A surface lined with lysines and polar amides poses an awkward problem: a binder must displace water from groups that are well solvated already, and offer them something in return. The target here was the bacterial Thoeris protein ThsB, a TIR-like domain-containing protein.

Target sequence: MKKLKVFISFDYEHDLDIKNNFIAQSQNVDIPFIISDISIKDPISEKWKIEARNRIQKSDCMIVLCGESTKDAKGVAAEVSIAQELNKRYILIKGRKKKEVTKPLNSLSEDQIIKWKWKDILKEINNLK

The starting binder was an 81-residue miniprotein: GYKVLVYAKENKKGNLILFAKVIEPEEEDEVEDVQADGIFEFDKKTKKLKVLFINEEENSEEEVEEIYKKVYEYLKKLGLI

The predicted pose of the binder on its target:
Amino acid sequence: MKKLKVFISFDYEHDLDIKNNFIAQSQNVDIPFIISDISIKDPISEKWKIEARNRIQKSDCMIVLCGESTKDAKGVAAEVSIAQELNKRYILIKGRKKKEVTKPLNSLSEDQIIKWKWKDILKEINNLK
Amino acid sequence: GYKVLVYAKENKKGNLILFAKVIEPEEEDEVEDVQADGIFEFDKKTKKLKVLFINEEENSEEEVEEIYKKVYEYLKKLGLI
């Protein structure tokens, strides 16, 4: 009964509230995964990329919390690219209820943003096994 | 919003975690599944309510006031305040 390790990617500059909401809810529901890492706050550099790669490699999958400016968040784009290079599965989640959100710049055309519904999120994570 | 529903779960510390959600009528059966609009921690001993999260970005001042009103009503109905 191992819980999957999840890396949380989000736009540090605009979407801290989305990340805080997600973590607070996930810690207070019975979920089959743990949040093992989150986006690194530091400026993008070679050291940043090495650290991000190590953390994403150690995770079982990545969740991207998509906000209005996610398409412009270079850190998220880099994390998505790293996940693609490592053949890590990732899930894009609509982080805003009433506002339109955007996909990460480096996401694939077939990548779909799913609604924030815990049953659907858990189903997607279980399917990544 | 249309409705503000509140429910609570007890954490490992014995405090109540309250979830407030602004929902559409068709979502009422799925209230635990949807994204929260407010998350609060209530300490039963000190009677202190801590705000863990409040969605001021997507809710009007009136909706936020309704969230707080419903949270206090919920606690009052439970006899905690």

The site combined a helical face (target D17, N20, N21, A24, Q25 and N28) with a basic loop (G95 to K99) and the stretch from W116 to K119. The binder met the helix largely with hydrophobic residues from its strands, and the basic regions with acid-rich loops. All structures and binding outcomes here were computational predictions, and none was measured. Every mutation was in the binder, and each design was compared with the working design, the best so far.

## Design 1: position 43

D43->N left the ranking essentially unchanged. Neither side chain made steady contact with the target from this strand position, so the charge probably mattered little. A backbone hydrogen bond from binder A36 to target Q25 disappeared at no evident cost. The starting binder remained the working design.

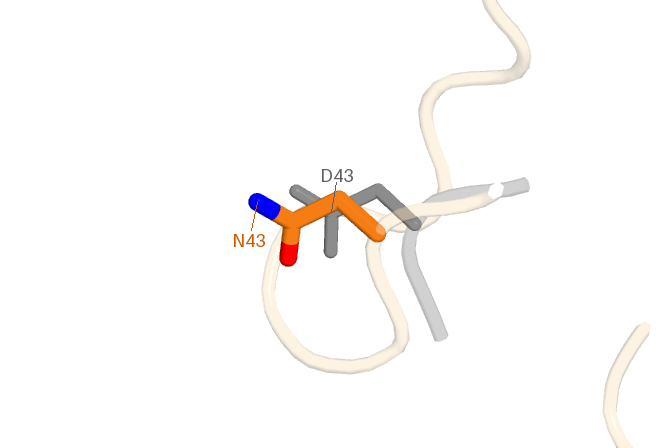
D43->N, with no target residue near enough to draw; in the close-ups the old side chain is gray, the new one orange and target residues blue. Dashes in these pictures mark polar contacts in a single prediction; only those that persist from model to model count as bonds in the text.

## Design 2: positions 19, 32 and 57

F19->M/E32->D/E57->R ranked worse and was dropped. Methionine kept the phenylalanine's contacts with target Q25 and N28, and binder residue 32 still only grazed target W118. The loop arginine gave up the salt bridge to target K99. It reached target E68 and the H14 backbone, but brought positive charge close to R96 and K99. Repulsion was a plausible cause, though the other mutations could have contributed.

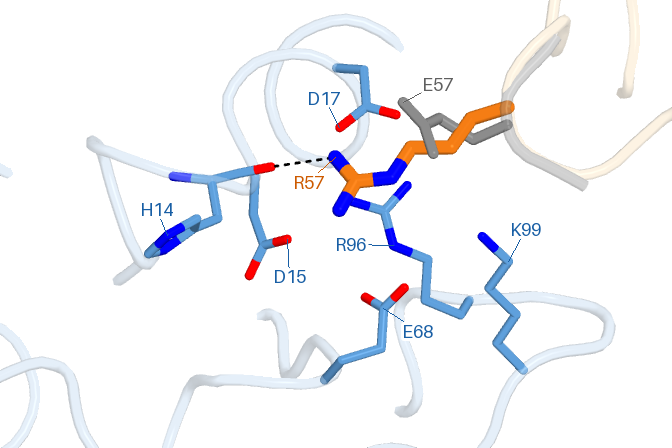
E57->R with target H14, D17, E68, R96 and K99.

## Design 3: positions 21 and 58

With K21->T/E58->S, the prediction hardly moved, and neither mutation was kept. Binder position 21 was peripheral with either residue. Binder E58 had lain along target R96, K97 and K99 and hydrogen-bonded to that loop's backbone. Serine retained only contact with K98, including the bond from its own backbone. The long glutamate seemed dispensable, unless gains elsewhere masked its loss.

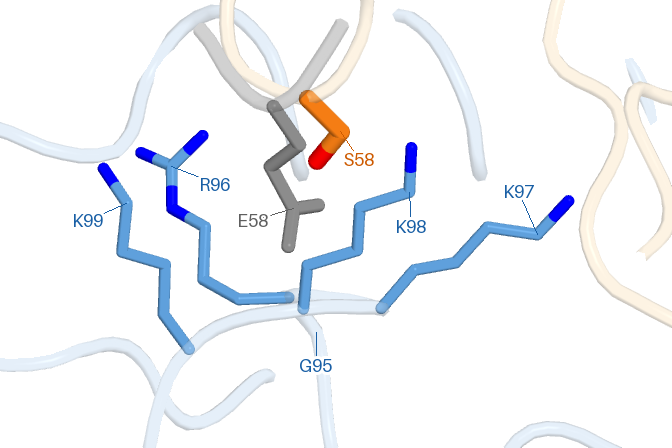
E58->S beside the target loop from G95 to K99.

## Design 4: position 35

Q35->T was predicted to weaken binding greatly and was rejected. This loop glutamine had hydrogen-bonded to the backbone of target G95 while lying against K97 and W116, and its own backbone had bonded to K97. Threonine kept only the W116 contact, and nearby binder D33 lost its hydrogen bonds to target W118 and K119. A short, branched side chain probably lacked the reach and unsettled the surrounding loop.

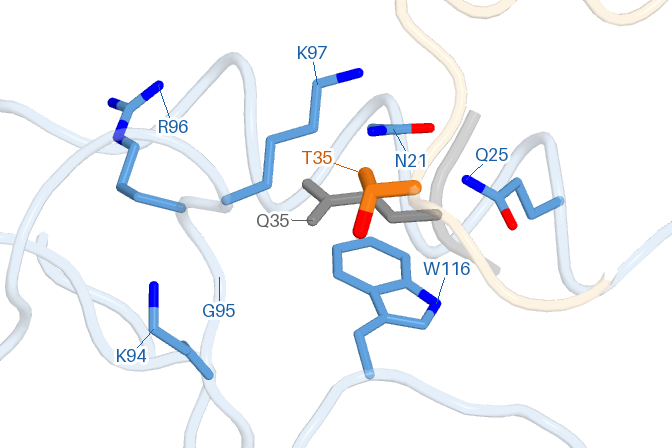
Q35->T with target G95, K97, W116 and their neighbours.

## Design 5: positions 9, 53 and 63

K9->L/F53->M/E63->Q came out behind in the prediction and was set aside. Binder residue 9 only brushed target N28 before and after. The strand residue F53 had covered target D17 and N21, whereas methionine met only N21. On the binder's helix, glutamine could not maintain E63's salt bridge to target K98, although binder E24 picked up that lysine. Either loss might have mattered.

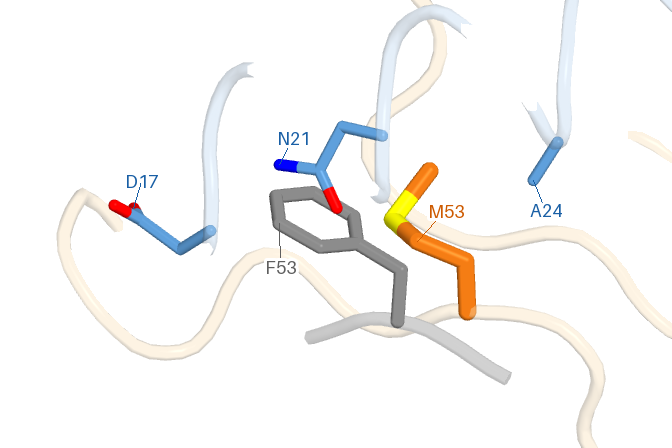
F53->M with target D17, N21 and A24.

## Design 6: position 57

E57->Q ranked about level with the working design, which stayed as it was. The salt bridge to target K99 gave way to a hydrogen bond from the binder's backbone. Negative charge was therefore apparently unnecessary here, perhaps because an ion pair gains little over leaving both partners in water.

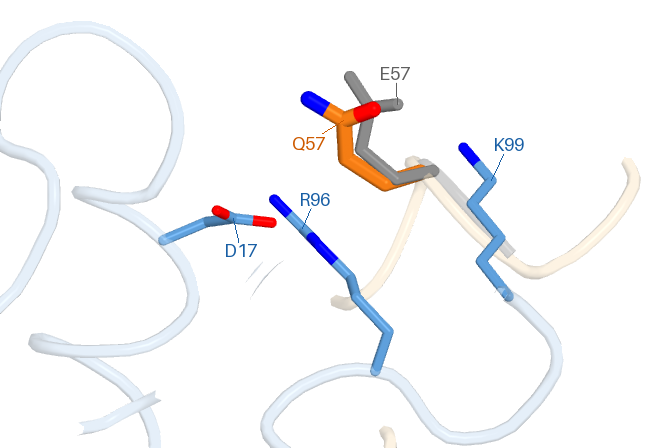
E57->Q with target D17, R96 and K99.

## Design 7: positions 30, 32 and 33

The modelled interface deteriorated sharply with E30->Q/E32->N/D33->N, and the set was discarded. Binder E30 lost its salt bridge to target K117, and residue 33 lost the one to K119, although the asparagine preserved the backbone pairing with target W118. Residue 32 remained marginal. Stripping so much negative charge from a loop facing lysines may have been the trouble, but no single mutation could be blamed.

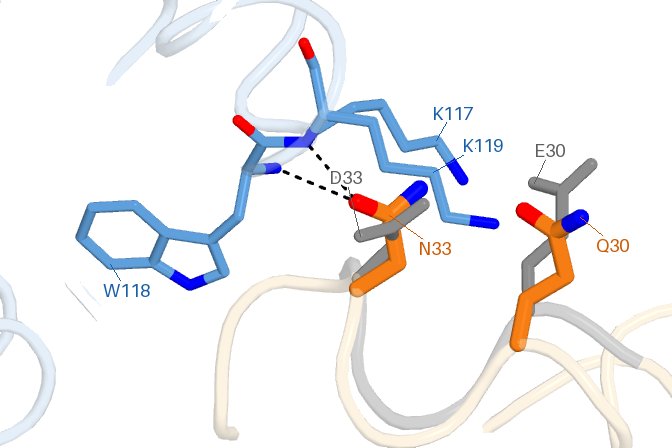
D33->N and E30->Q with target K117, W118 and K119.

## Design 8: position 35

Q35->E ranked far worse and went no further. Glutamate still lay against target K97 and W116, but its hydrogen bond went to the backbone of K97, and the one to G95 was gone. Glutamine's amide can donate to a backbone carbonyl, while a carboxylate cannot. With the shape nearly unchanged, the likely penalty was losing that donor and confining a charge in its place, despite the lysine nearby.

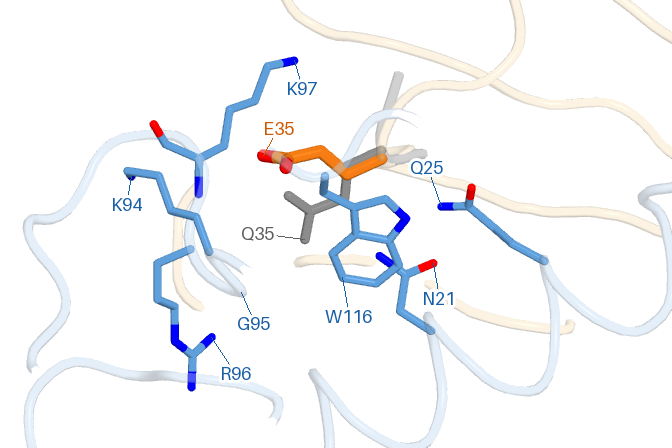
Q35->E with target K94, G95, R96, K97 and W116.

## Design 9: positions 35 and 39

Q35->W/I39->Y fell behind in the prediction and was not adopted. Tryptophan, also a donor, kept the bond to target G95 and the contacts with K97 and W116, though the binder's backbone bond to K97 was lost. Tyrosine sat against target A24 and Q25 as isoleucine had, but binder F19 came away from Q25 and N28. The added bulk at either position may have shifted the fit, so reaching G95 was no guarantee.

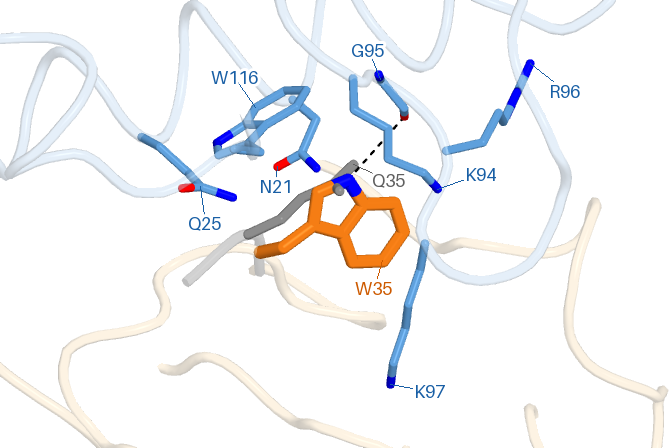
Q35->W with target N21, Q25, G95, K97 and W116.

## Design 10: positions 19 and 35

For F19->Y/Q35->A, predicted binding weakened, and the starting binder again stood. Tyrosine kept the ring's contacts and added a hydrogen bond to target N28. Alanine held the backbone bond to target K97 and touched W116, but lost the G95 bond and the packing against K97. The setback was smaller than with threonine or glutamate; whether tyrosine compensated or alanine was simply less disruptive remained unclear.

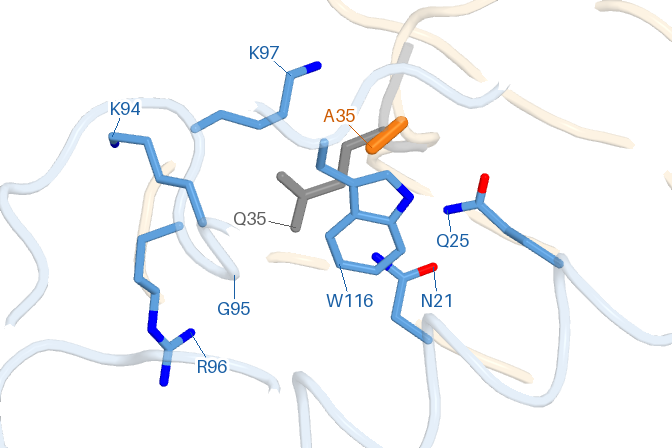
Q35->A with target G95, K97, W116 and surrounding residues.

## Design 11: positions 21, 31 and 57

K21->L/V31->P/E57->V came out ahead in the prediction and became the working design. Neither binder L21 nor P31 contacted the target steadily. Valine abandoned the salt bridge to target K99 and only skimmed D17, R96 and K99, while binder D29 replaced E30 as the partner of target K117. These contacts did not explain the gain. Proline may have stiffened its loop, or removing an acid near target D17 may have helped, though glutamine there had made no difference.

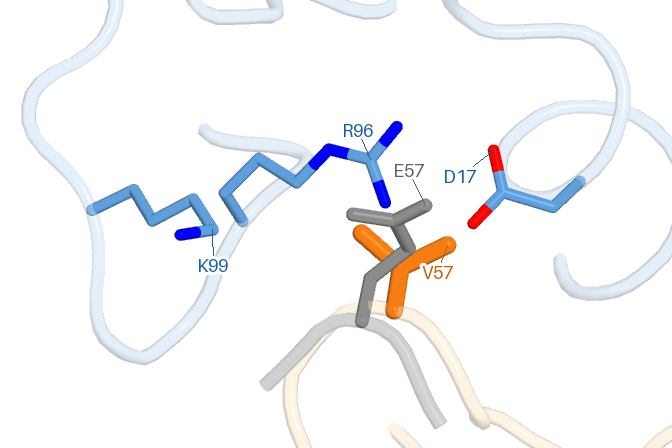
E57->V with target D17, R96 and K99.

## Design 12: positions 33 and 65

The modelled interface improved with D33->L/E65->K, and both were carried forward. Leucine shed the aspartate's contacts with target K117 and K119 but kept the backbone pairing with W118. Binder Q35 gained a similar pairing with target W116, and binder K9 bonded to the backbone of target N28. Position 65, on the binder's helix, had no steady target contact either way. The gain may have come from better main-chain alignment, since it survived the loss of binder D29's salt bridge to target K117.

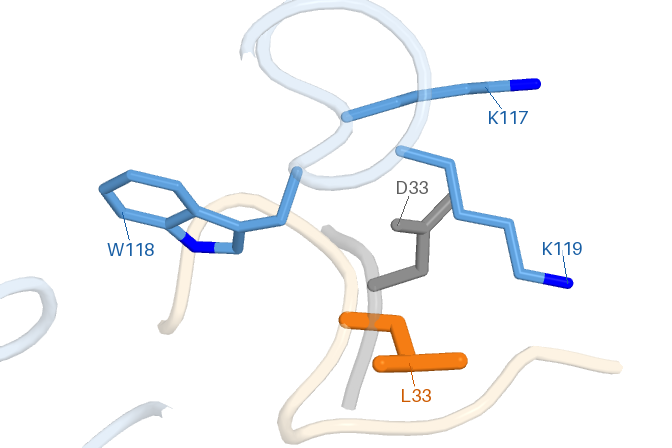
D33->L with target K117, W118 and K119.

## Design 13: position 57

V57->K ranked worse, so valine stayed. In the working design it had settled against target D17. Lysine instead reached the backbone of target H14 and lay alongside the positively charged R96, and binder K9 lost its bond to target N28. This echoed the earlier arginine, now without accompanying mutations, and suggested that the basic loop disfavored a cation here.

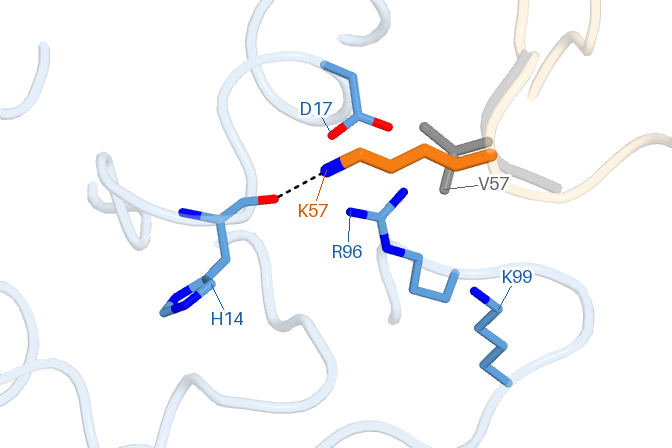
V57->K with target H14, D17, R96 and K99.

## Design 14: position 36

A36->P was predicted to strengthen binding and joined the working design. The binder's backbone hydrogen bond to target N21 survived, and the ring added packing against N21 and Q25. Binder E32 also came to rest on target V29, while binder V22 and D37 gave up contacts with target K97. Proline probably helped by filling space against the helix and restraining the loop next to binder Q35.

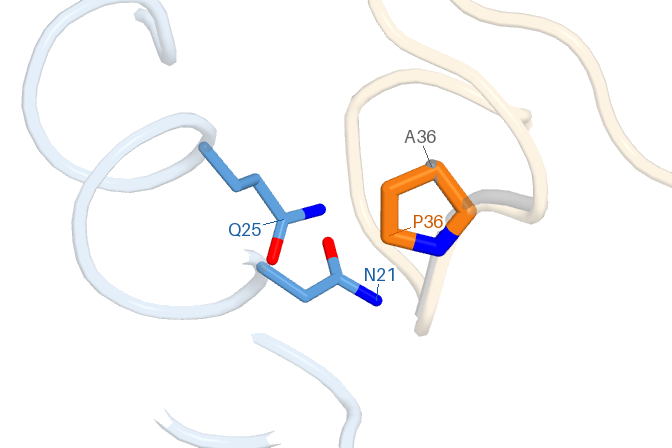
A36->P with target N21 and Q25.

## Design 15: positions 36 and 57

With P36->L/V57->I, the modelled interface deteriorated, and neither was retained. Isoleucine met target D17 just as valine had. Leucine kept the backbone bond to target N21 and touched Q25, but no longer nestled against N21, and the binder's V22 and D37 contacts with target K97 returned. This reversal pointed toward the loss of proline, although isoleucine was not tested alone.

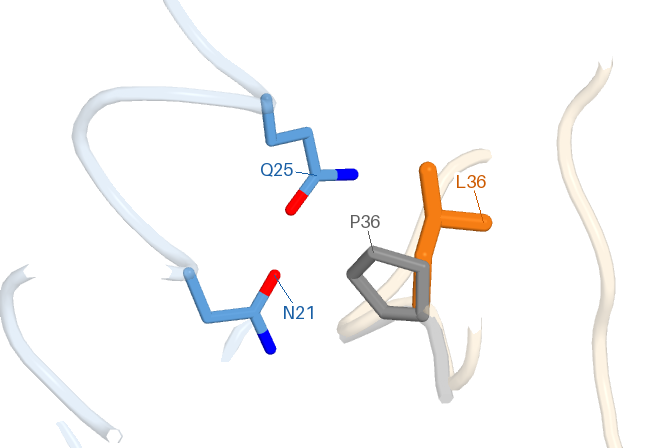
P36->L with target N21 and Q25.

## Design 16: position 9

K9->Y was predicted to weaken binding and was left out. The lysine had reached from the binder's first strand to hydrogen-bond with the backbone of target N28. Tyrosine leaned on target V29 instead, while binder E32 lost its contacts with target Q25 and V29, and binder F19 left N28. The ring seemed to displace existing interactions without repaying them.

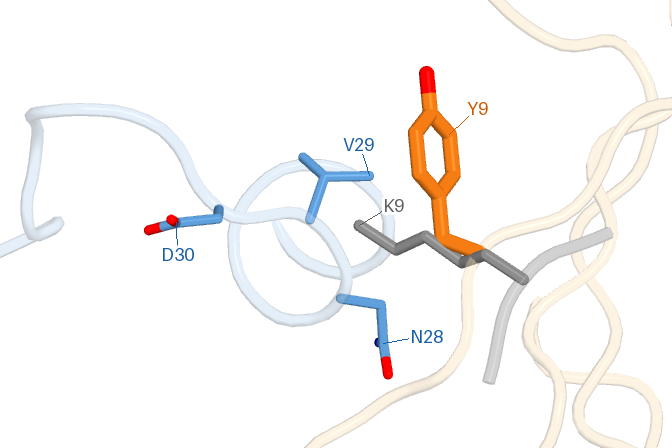
K9->Y with target N28, V29 and D30.

## What the target asks of a binder

The best was design 14, carrying K21->L/V31->P/D33->L/A36->P/E57->V/E65->K. It ranked far better than the start, and its interface was predicted with confidence.

Final sequence: GYKVLVYAKENKKGNLILFALVIEPEEEDEPELVQPDGIFEFDKKTKKLKVLFINEVENSEEEVKEIYKKVYEYLKKLGLI

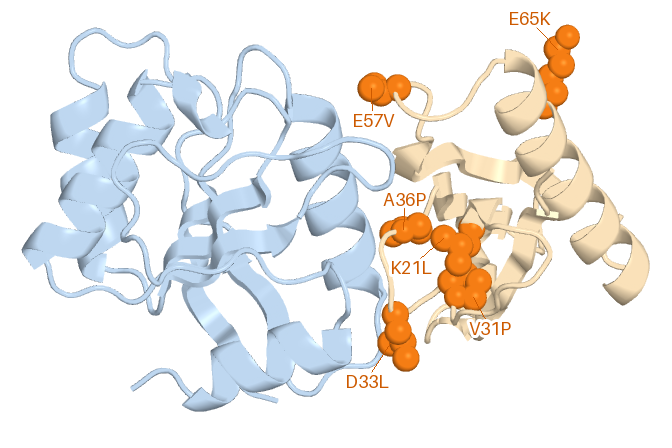
The final complex, with the target pale blue, the binder pale orange and side chains that differ from the start as orange spheres.

The predictions favored a binder loop that paired its backbone with target W116 and W118, with glutamine at 35 bonding to target G95 and proline at 36 seated against N21 and Q25. Glutamine's combination of reach, slimness and a neutral donor appeared central, since every design replacing it ranked lower. Binder I17, F19, I39 and F53 supplied hydrophobic cover for the target helix, and K9 was preferred over tyrosine as a donor to the N28 backbone.

Acids remained at binder 37 and 63, paired with target K97 and K98, but were not needed at 33 or 57, where the best design had leucine and valine. The predictions argued against a positive charge at 57, a short or acidic residue at 35, extra bulk at 35 and 39 together, and neutralizing binder 30, 32 and 33 all at once.